The target was a STAS domain-containing protein from Pseudokineococcus. Its binding site was a largely hydrophobic surface formed by two helices and their adjoining loops, with polar residues at the rim.

Target sequence: MDGTPRGHDVERPAGRVQALPDERLLVLEGDVDLSAVETFDRSTSDDLAWVRSIDVSGVSFVDTQGLGLLLRVAAPRGRDAPTDRPALLGASPQVQQLLEMLGVDALFEMRAVPGDDGAAADELRPPA

Starting minibinder, 64 residues: SSSKKELIRMLYRLLGPPDKEEELDRVLSKGVSEELAKEIIERYKKLREEYGDEFEEFFKEEEQ

Computed backbone of the complex, before any changes:
């Protein structure tokens, strides 16, 4: 044991926003805060119209900054173009419920994380 | 249950502190129409009022 116990993590991992433009994807991880969003904004100069999917499977918490980023992707498309909604991948039930409570869940197409075989097994079970 | 406790924690971080409304308004000013932003703020205020008692319980646990 090296005397620096990293396994006892008193602080949550820093939040991260990763752009994968070739996949038209944003990946959000950890506690996405102002620092994570500002770091992302420095590396991305334009609006987020290029984003088609947002992977939030690594997010256990959505605060105001994370919510703002999700809306920056989805809101410009508006409610008038429902077939152009970005996919929200791997959102926990709590994150989904938060979006529903704020009335913005309809801006996203909720999907499981790609590579999960639950979609094939779920063909007989409609989404709630 | 643990899932409800997680939801309350998430709502507290989003809604609880008084300055969160100003922060939310600031982030909504980017890429969100004025009409949609007003709708979101209205729902935010209703949720803050609805969960105020539960947030006070959460505050008491944090002070201990």
């Amino acid at each position: 044991m090296d005397g620096t116990p990293r396994g006892h993590d008193v602080e949550r991992p820093a939040g991260r926003v990763q752009a994968l433009p070739d996949e038209r994807l944003l990946v959000l991880e950890g506690d996405v805060d102002l620092s994570a969003v500002e770091t992302f904004d420095r590396s991305t100069s334009d609006d987020l119209a290029w984003v088609r999917s947002i992977d939030v499977s690594g997010v256990s918490f959505v605060d105001t900054q994370g919510l703002g980023l999700l809306l920056r992707v989805a809101a410009p498309r508006g409610r008038d173009a429902p077939t152009d909604r970005p996919a929200l991948l791997g959102a926990s039930p709590q994150v989904q419920q938060l979006l529903e409570m704020l009335g913005v869940d309809a801006l996203f197409e909720m999907r499981a994380v790609p590579g999960d075989d639950g979609a094939a097994a779920d063909e007989l079970r409609p989404p709630a | 249950s643990s899932s409800k406790k997680e939801l309350i924690r998430m709502l507290y971080r989003l809604l609880g502190p008084p300055d969160k409304e100003e922060e939310l308004d600031r982030v909504l000013s980017k890429g969100v129409s004025e009409e949609l932003a007003k709708e979101i703020i209205e729902r935010y205020k209703k949720l803050r009022e609805e969960y105020g008692d539960e947030f006070e319980e959460f505050f008491k646990e944090e002070e201990q």

All structures and binding effects described here, however plausible, were computed rather than measured.

Below, residues numbered 60 or higher are the target's, and the rest are the binder's unless stated otherwise. At the outset, binder helix 1 lay against F61, L98 and M101, helix 2 crossed T64, and helix 3 reached L102 and R79. Each round mutated the working design, the best found up to that point.

## Round 1: Position 35

E35→A left predicted binding essentially unchanged. This helix 3 glutamate had only grazed the target's R79, and alanine found no lasting partner, so little appeared to depend on the charge. The mutation was not kept.

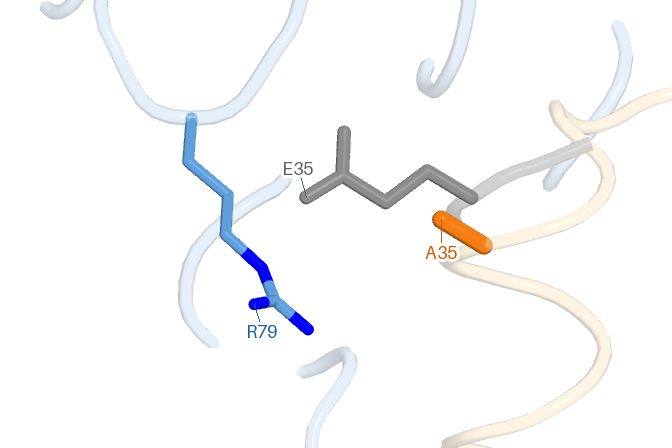
E35→A near R79, with the old side chain gray, the new one orange and the target's residues blue. Throughout, dashed lines are the polar contacts of just the one model drawn; the description keeps to bonds found in a majority of the models.

## Round 2: Positions 9, 10 and 13

R9→M/M10→S/R13→A, all in helix 1, had a neutral predicted effect and was set aside. Position 9 had been marginal, but serine kept only Q94 among M10's partners, and alanine lost R13's salt bridge to the target's D31. The contacts did not explain why these losses were tolerated.

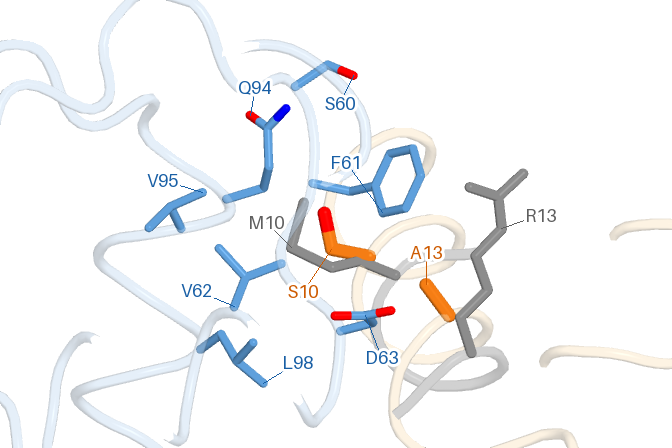
M10→S and R13→A beside the target's F61, Q94, V95 and L98.

## Round 3: Positions 23 and 43

With E23→F/R43→E, predicted binding was far weaker. E23 had hydrogen-bonded to Q65, while R43 had rested on L102 and G103. The mutant could not be placed reliably, and either the lost polar group or the charge reversal might have been responsible.

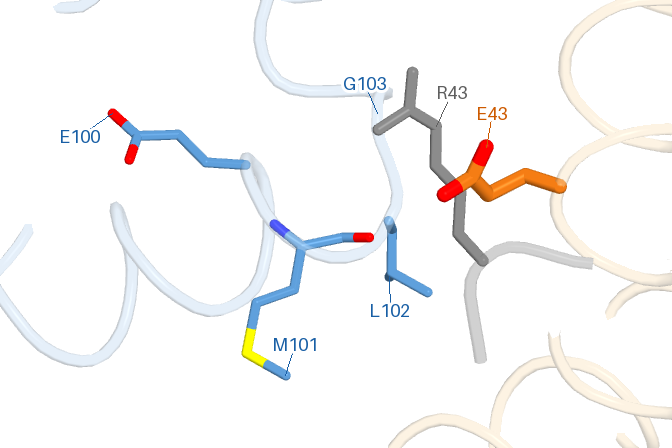
R43→E near the target's E100, L102 and G103.

## Round 4: Position 14

L14→K lowered predicted affinity. The helix 1 leucine had nestled against D63, T64 and L98. Lysine's placement was uncertain, but burying a charge beside L98 was probably costly, even with an aspartate nearby.

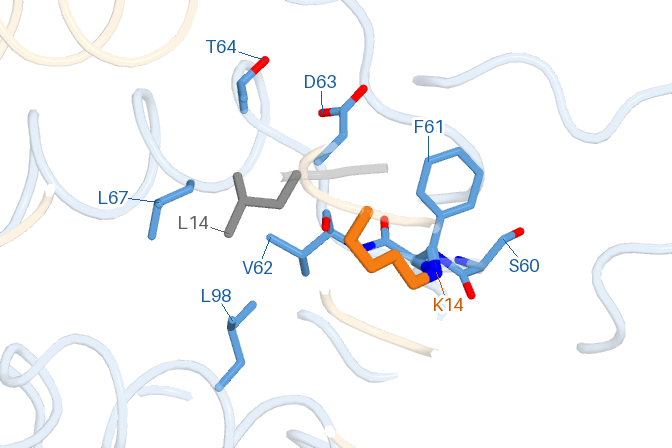
L14→K among the target's D63, T64 and L98.

## Round 5: Positions 14 and 35

The modelled interface improved with L14→M/E35→Y, which became the working design. Flexible, nonpolar methionine retained D63 and L98, reached V62 and L67, and formed backbone hydrogen bonds with T64. L11 and L15 also met L102, although M10 left F61 and V95. Y35 made no stable contact, so M14 was the likelier cause, though it was not tested alone.

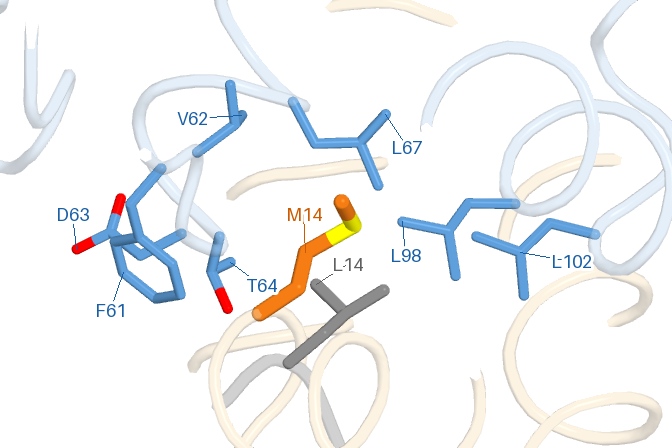
L14→M with the target's V62, D63, T64, L67 and L98.

## Round 6: Position 43

The predicted effect of R43→I was strongly negative. Arginine had lain against L102, and no dependable arrangement emerged without it. This edge may have suited a long side chain with a polar tip better than a short, branched hydrocarbon.

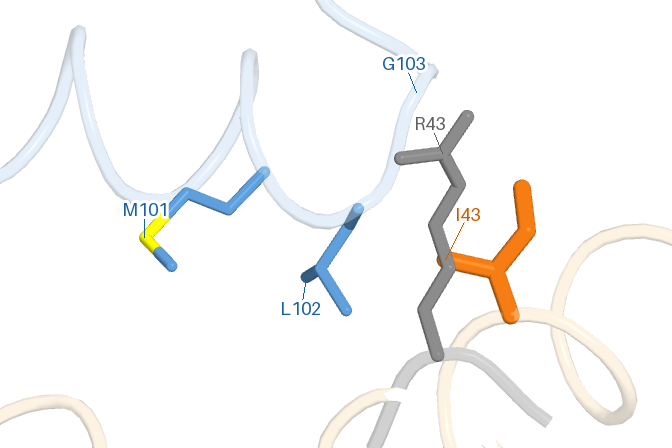
R43→I beside the target's M101, L102 and G103.

## Round 7: Positions 7, 14 and 27

L7→N/M14→Y/V27→Y made the modelled interaction much weaker. L7 and M14 had shared L98, and V27 had touched T64 and Q65. Added polarity or two bulky rings could have disrupted this packing, but the resulting structure was too uncertain to tell.

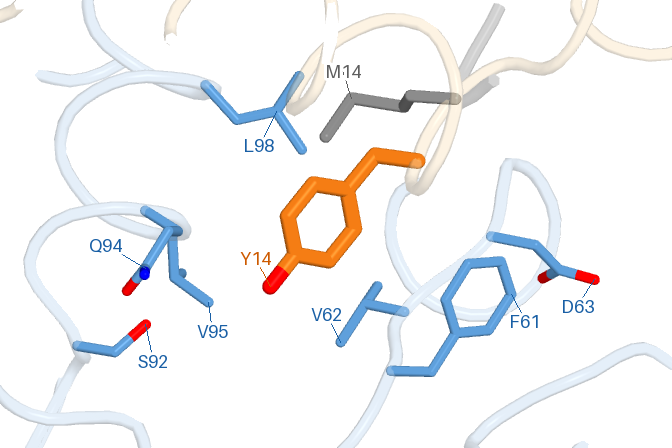
M14→Y near the target's F61, V62, D63 and L98.

## Round 8: Positions 8 and 27

Predicted affinity was far lower after I8→D/V27→Y. I8 had only skimmed M101, whereas V27 had sat against T64 and Q65. No trustworthy complex resulted. The recurrence of Y27 suggested crowding there, without excluding a cost from aspartate's charge.

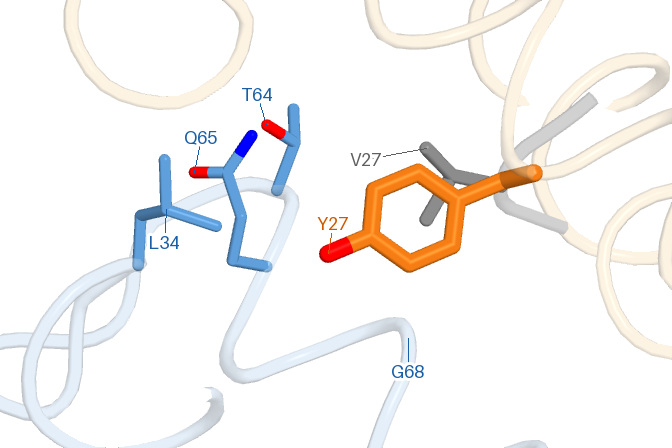
V27→Y facing the target's T64, Q65 and G68.

## Round 9: Positions 11, 31 and 36

The modelled interface deteriorated sharply with L11→H/G31→I/L36→I. L11 had covered L98, M101 and L102, while G31 and L36 had scarcely reached the target. A polar histidine on that hydrophobic patch was one plausible cause, though the new contacts remained unresolved.

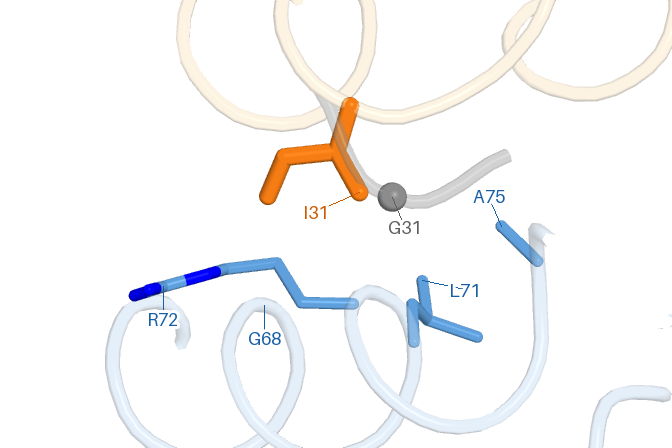
G31→I near the target's G68, L71, R72 and A75.

## Round 10: Position 31

G31→N gave stronger predicted binding and was carried forward. Glycine, at the end of helix 2, had merely brushed L71, R72 and A75. Asparagine settled against G68 and hydrogen-bonded to R72, its small amide apparently fitting the gap while offering arginine an acceptor.

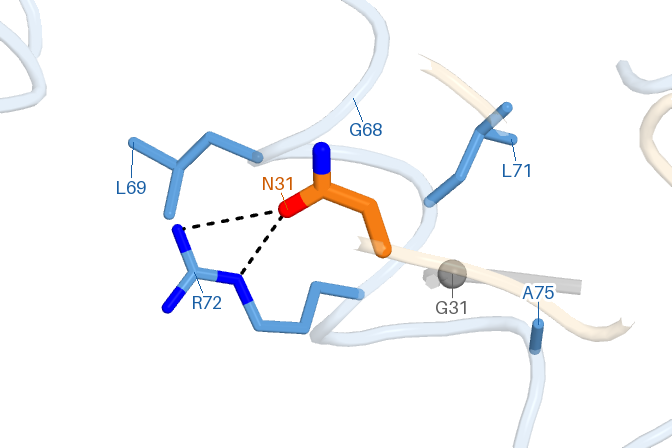
G31→N beside the target's G68 and R72.

## Round 11: Position 24

L24→F had a large negative predicted effect. Leucine had touched T64 from helix 2, and the ring reached L67 as well. However, M14 lost L67, L7 lost Q94 and L15 lost L102, suggesting that the extra bulk displaced helix 1.

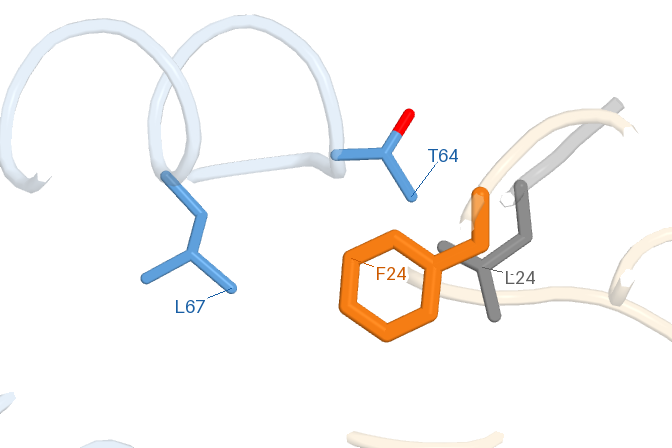
L24→F against the target's T64 and L67.

## Round 12: Positions 14 and 43

After M14→F/R43→G, the modelled interaction became far weaker. Phenylalanine reached L102 but gave up V62 and the backbone hydrogen bonds with T64. Glycine lost R43's hydrogen bond to the M101 backbone and most of its contact with L102. Either change could have mattered.

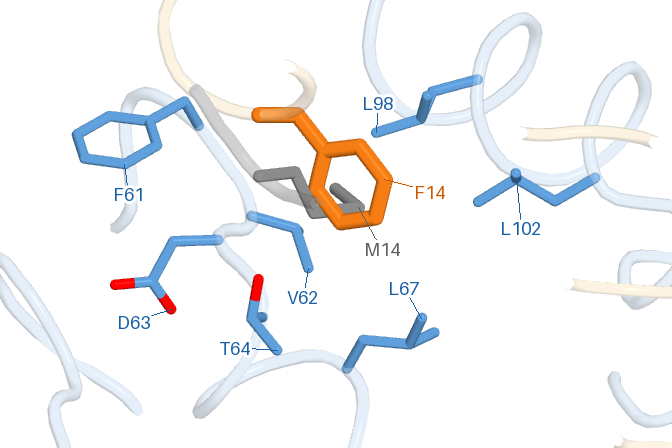
M14→F among the target's T64, L67, L98 and L102.

## Round 13: Positions 13, 28 and 43

R13→W/L28→F/R43→Q greatly lowered predicted affinity. Positions 13 and 43 kept their partners, and F28 extended beyond leucine's contact with T64 to L67, G68 and L71. These contacts offered no clear explanation, although crowding by the ring was possible.

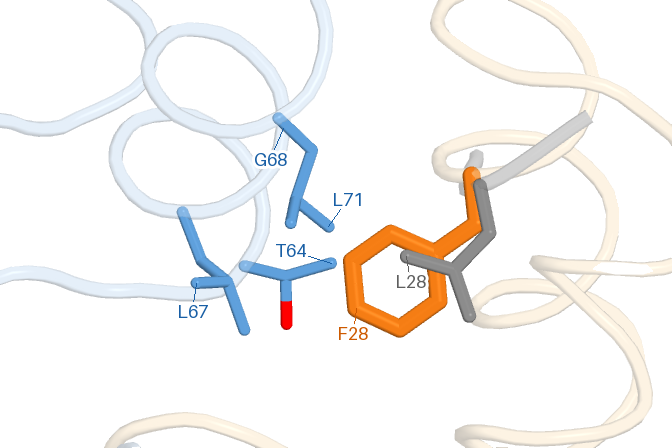
L28→F with the target's T64, L67, G68 and L71.

## Round 14: Positions 11, 15 and 47

Predicted binding was much weaker with L11→M/L15→I/L47→Y. Position 11 exchanged L98 and L102 for M101, I15 nearly lost L102, and Y47 stayed on M101. M14's hydrogen bonds with T64 also vanished, hinting that leucine's particular shape had helped to seat helix 1.

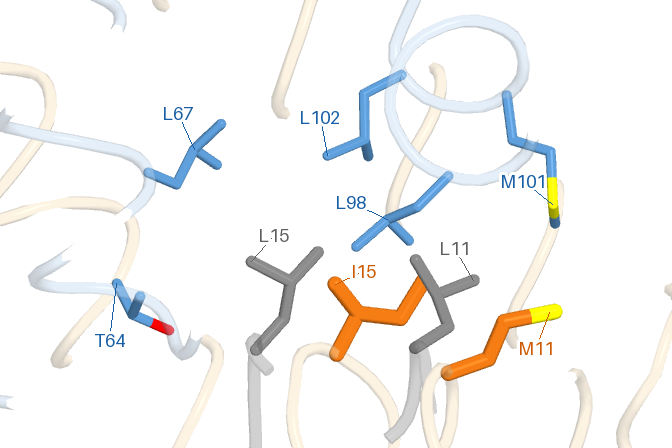
L11→M and L15→I near the target's L98, M101 and L102.

## Round 15: Position 10

M10→N caused the modelled interface to deteriorate severely. Methionine had spanned Q94 and L98, but the shorter, polar asparagine reached only Q94. L7, L11 and M14 also shed contacts, consistent with loosening along helix 1.

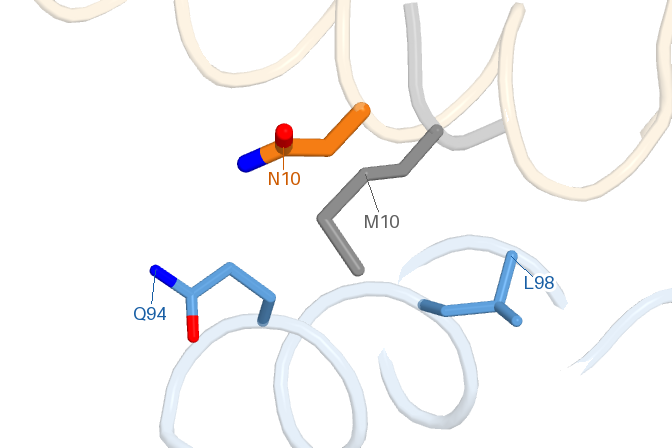
M10→N beside the target's Q94 and L98.

## Round 16: Positions 7 and 13

For L7→I/R13→F, the predicted effect was negative. Isoleucine kept Q97 and M101 but lost Q94 and L98, while F13 touched F61 as arginine had. The contacts pointed to position 7, although the two mutations were not separated.

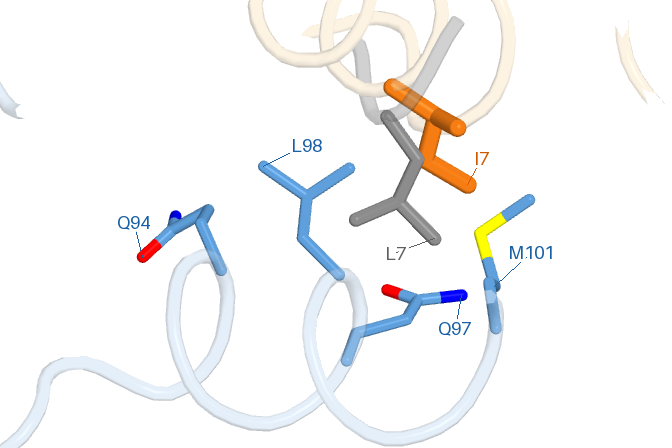
L7→I with the target's Q94, Q97, L98 and M101.

## Round 17: Positions 7, 23 and 59

L7→V/E23→Y/F59→E gave higher predicted affinity, and all three mutations entered the working design. E23 had by then lost steady contact, whereas tyrosine lay against T64 and hydrogen-bonded to Q65. Valine retained Q94, Q97 and L98, leaving M101 to be met by K4 and I8. Position 59, in helix 4, stayed off the interface. Tyrosine's ring and hydroxyl plausibly helped, but no single mutation could be credited.

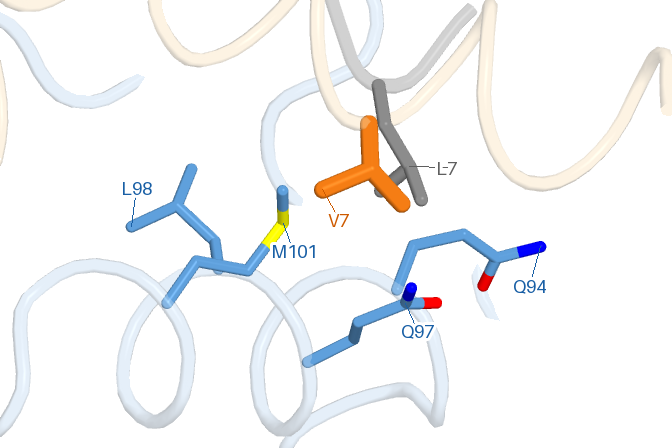
L7→V facing the target's Q94, Q97, L98 and M101.

## Round 18: Positions 3 and 10

S3→L/M10→N left predicted binding far weaker. Leucine gave the previously unengaged position 3 contacts with P93 and Q94. Asparagine abandoned Q94, V95 and L98 for F61 and a hydrogen bond to the V62 backbone, while M14 lost its backbone-to-backbone bond with T64. The new contacts apparently could not offset these losses.

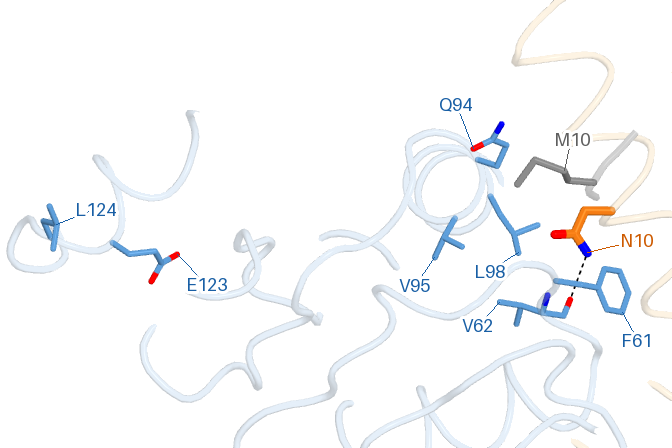
M10→N among the target's F61, V62, Q94, V95 and L98.

## The final design

The best design was that of round 17, with L7→V/L14→M/E23→Y/G31→N/E35→Y/F59→E. Its predicted binding was far stronger than that of the starting design, and its interface was modelled with confidence.

Final sequence: SSSKKEVIRMLYRMLGPPDKEEYLDRVLSKNVSEYLAKEIIERYKKLREEYGDEFEEFEKEEEQ

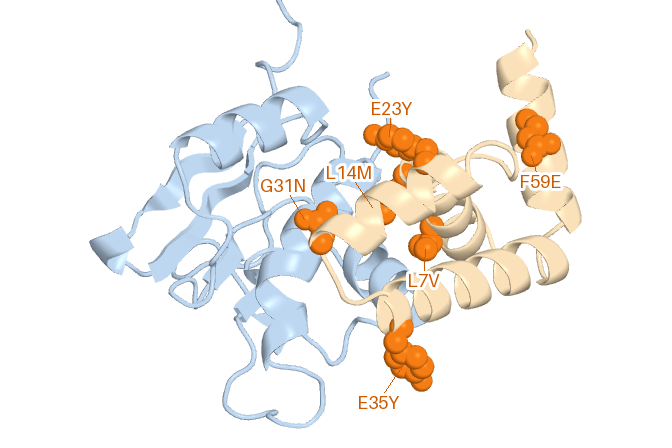
The final complex, with the target pale blue, the binder pale orange and side chains that differ from the start as orange spheres.

The predictions favored a nonpolar face on helix 1, with V7, M10, L11 and L15 covering the target's V95, L98, M101 and L102, and a flexible M14 reaching L67 while allowing backbone hydrogen bonds with T64. Around this core, they favored side chains able both to pack and to hydrogen-bond: Y23 at Q65, N31 at R72 and R43 beside L102. Of the retained mutations, only G31→N was tested alone.

The predictions argued against lysine at 14, isoleucine at 43 and asparagine at 10, although serine at 10 was tolerated in one early combination. Rings at 14, 24, 27 and 28 all accompanied much weaker predicted binding, with only position 24 tested in isolation. Overall, the models preferred close-fitting aliphatic side chains at the center and hydrogen-bonding groups at the rim to added bulk in the core.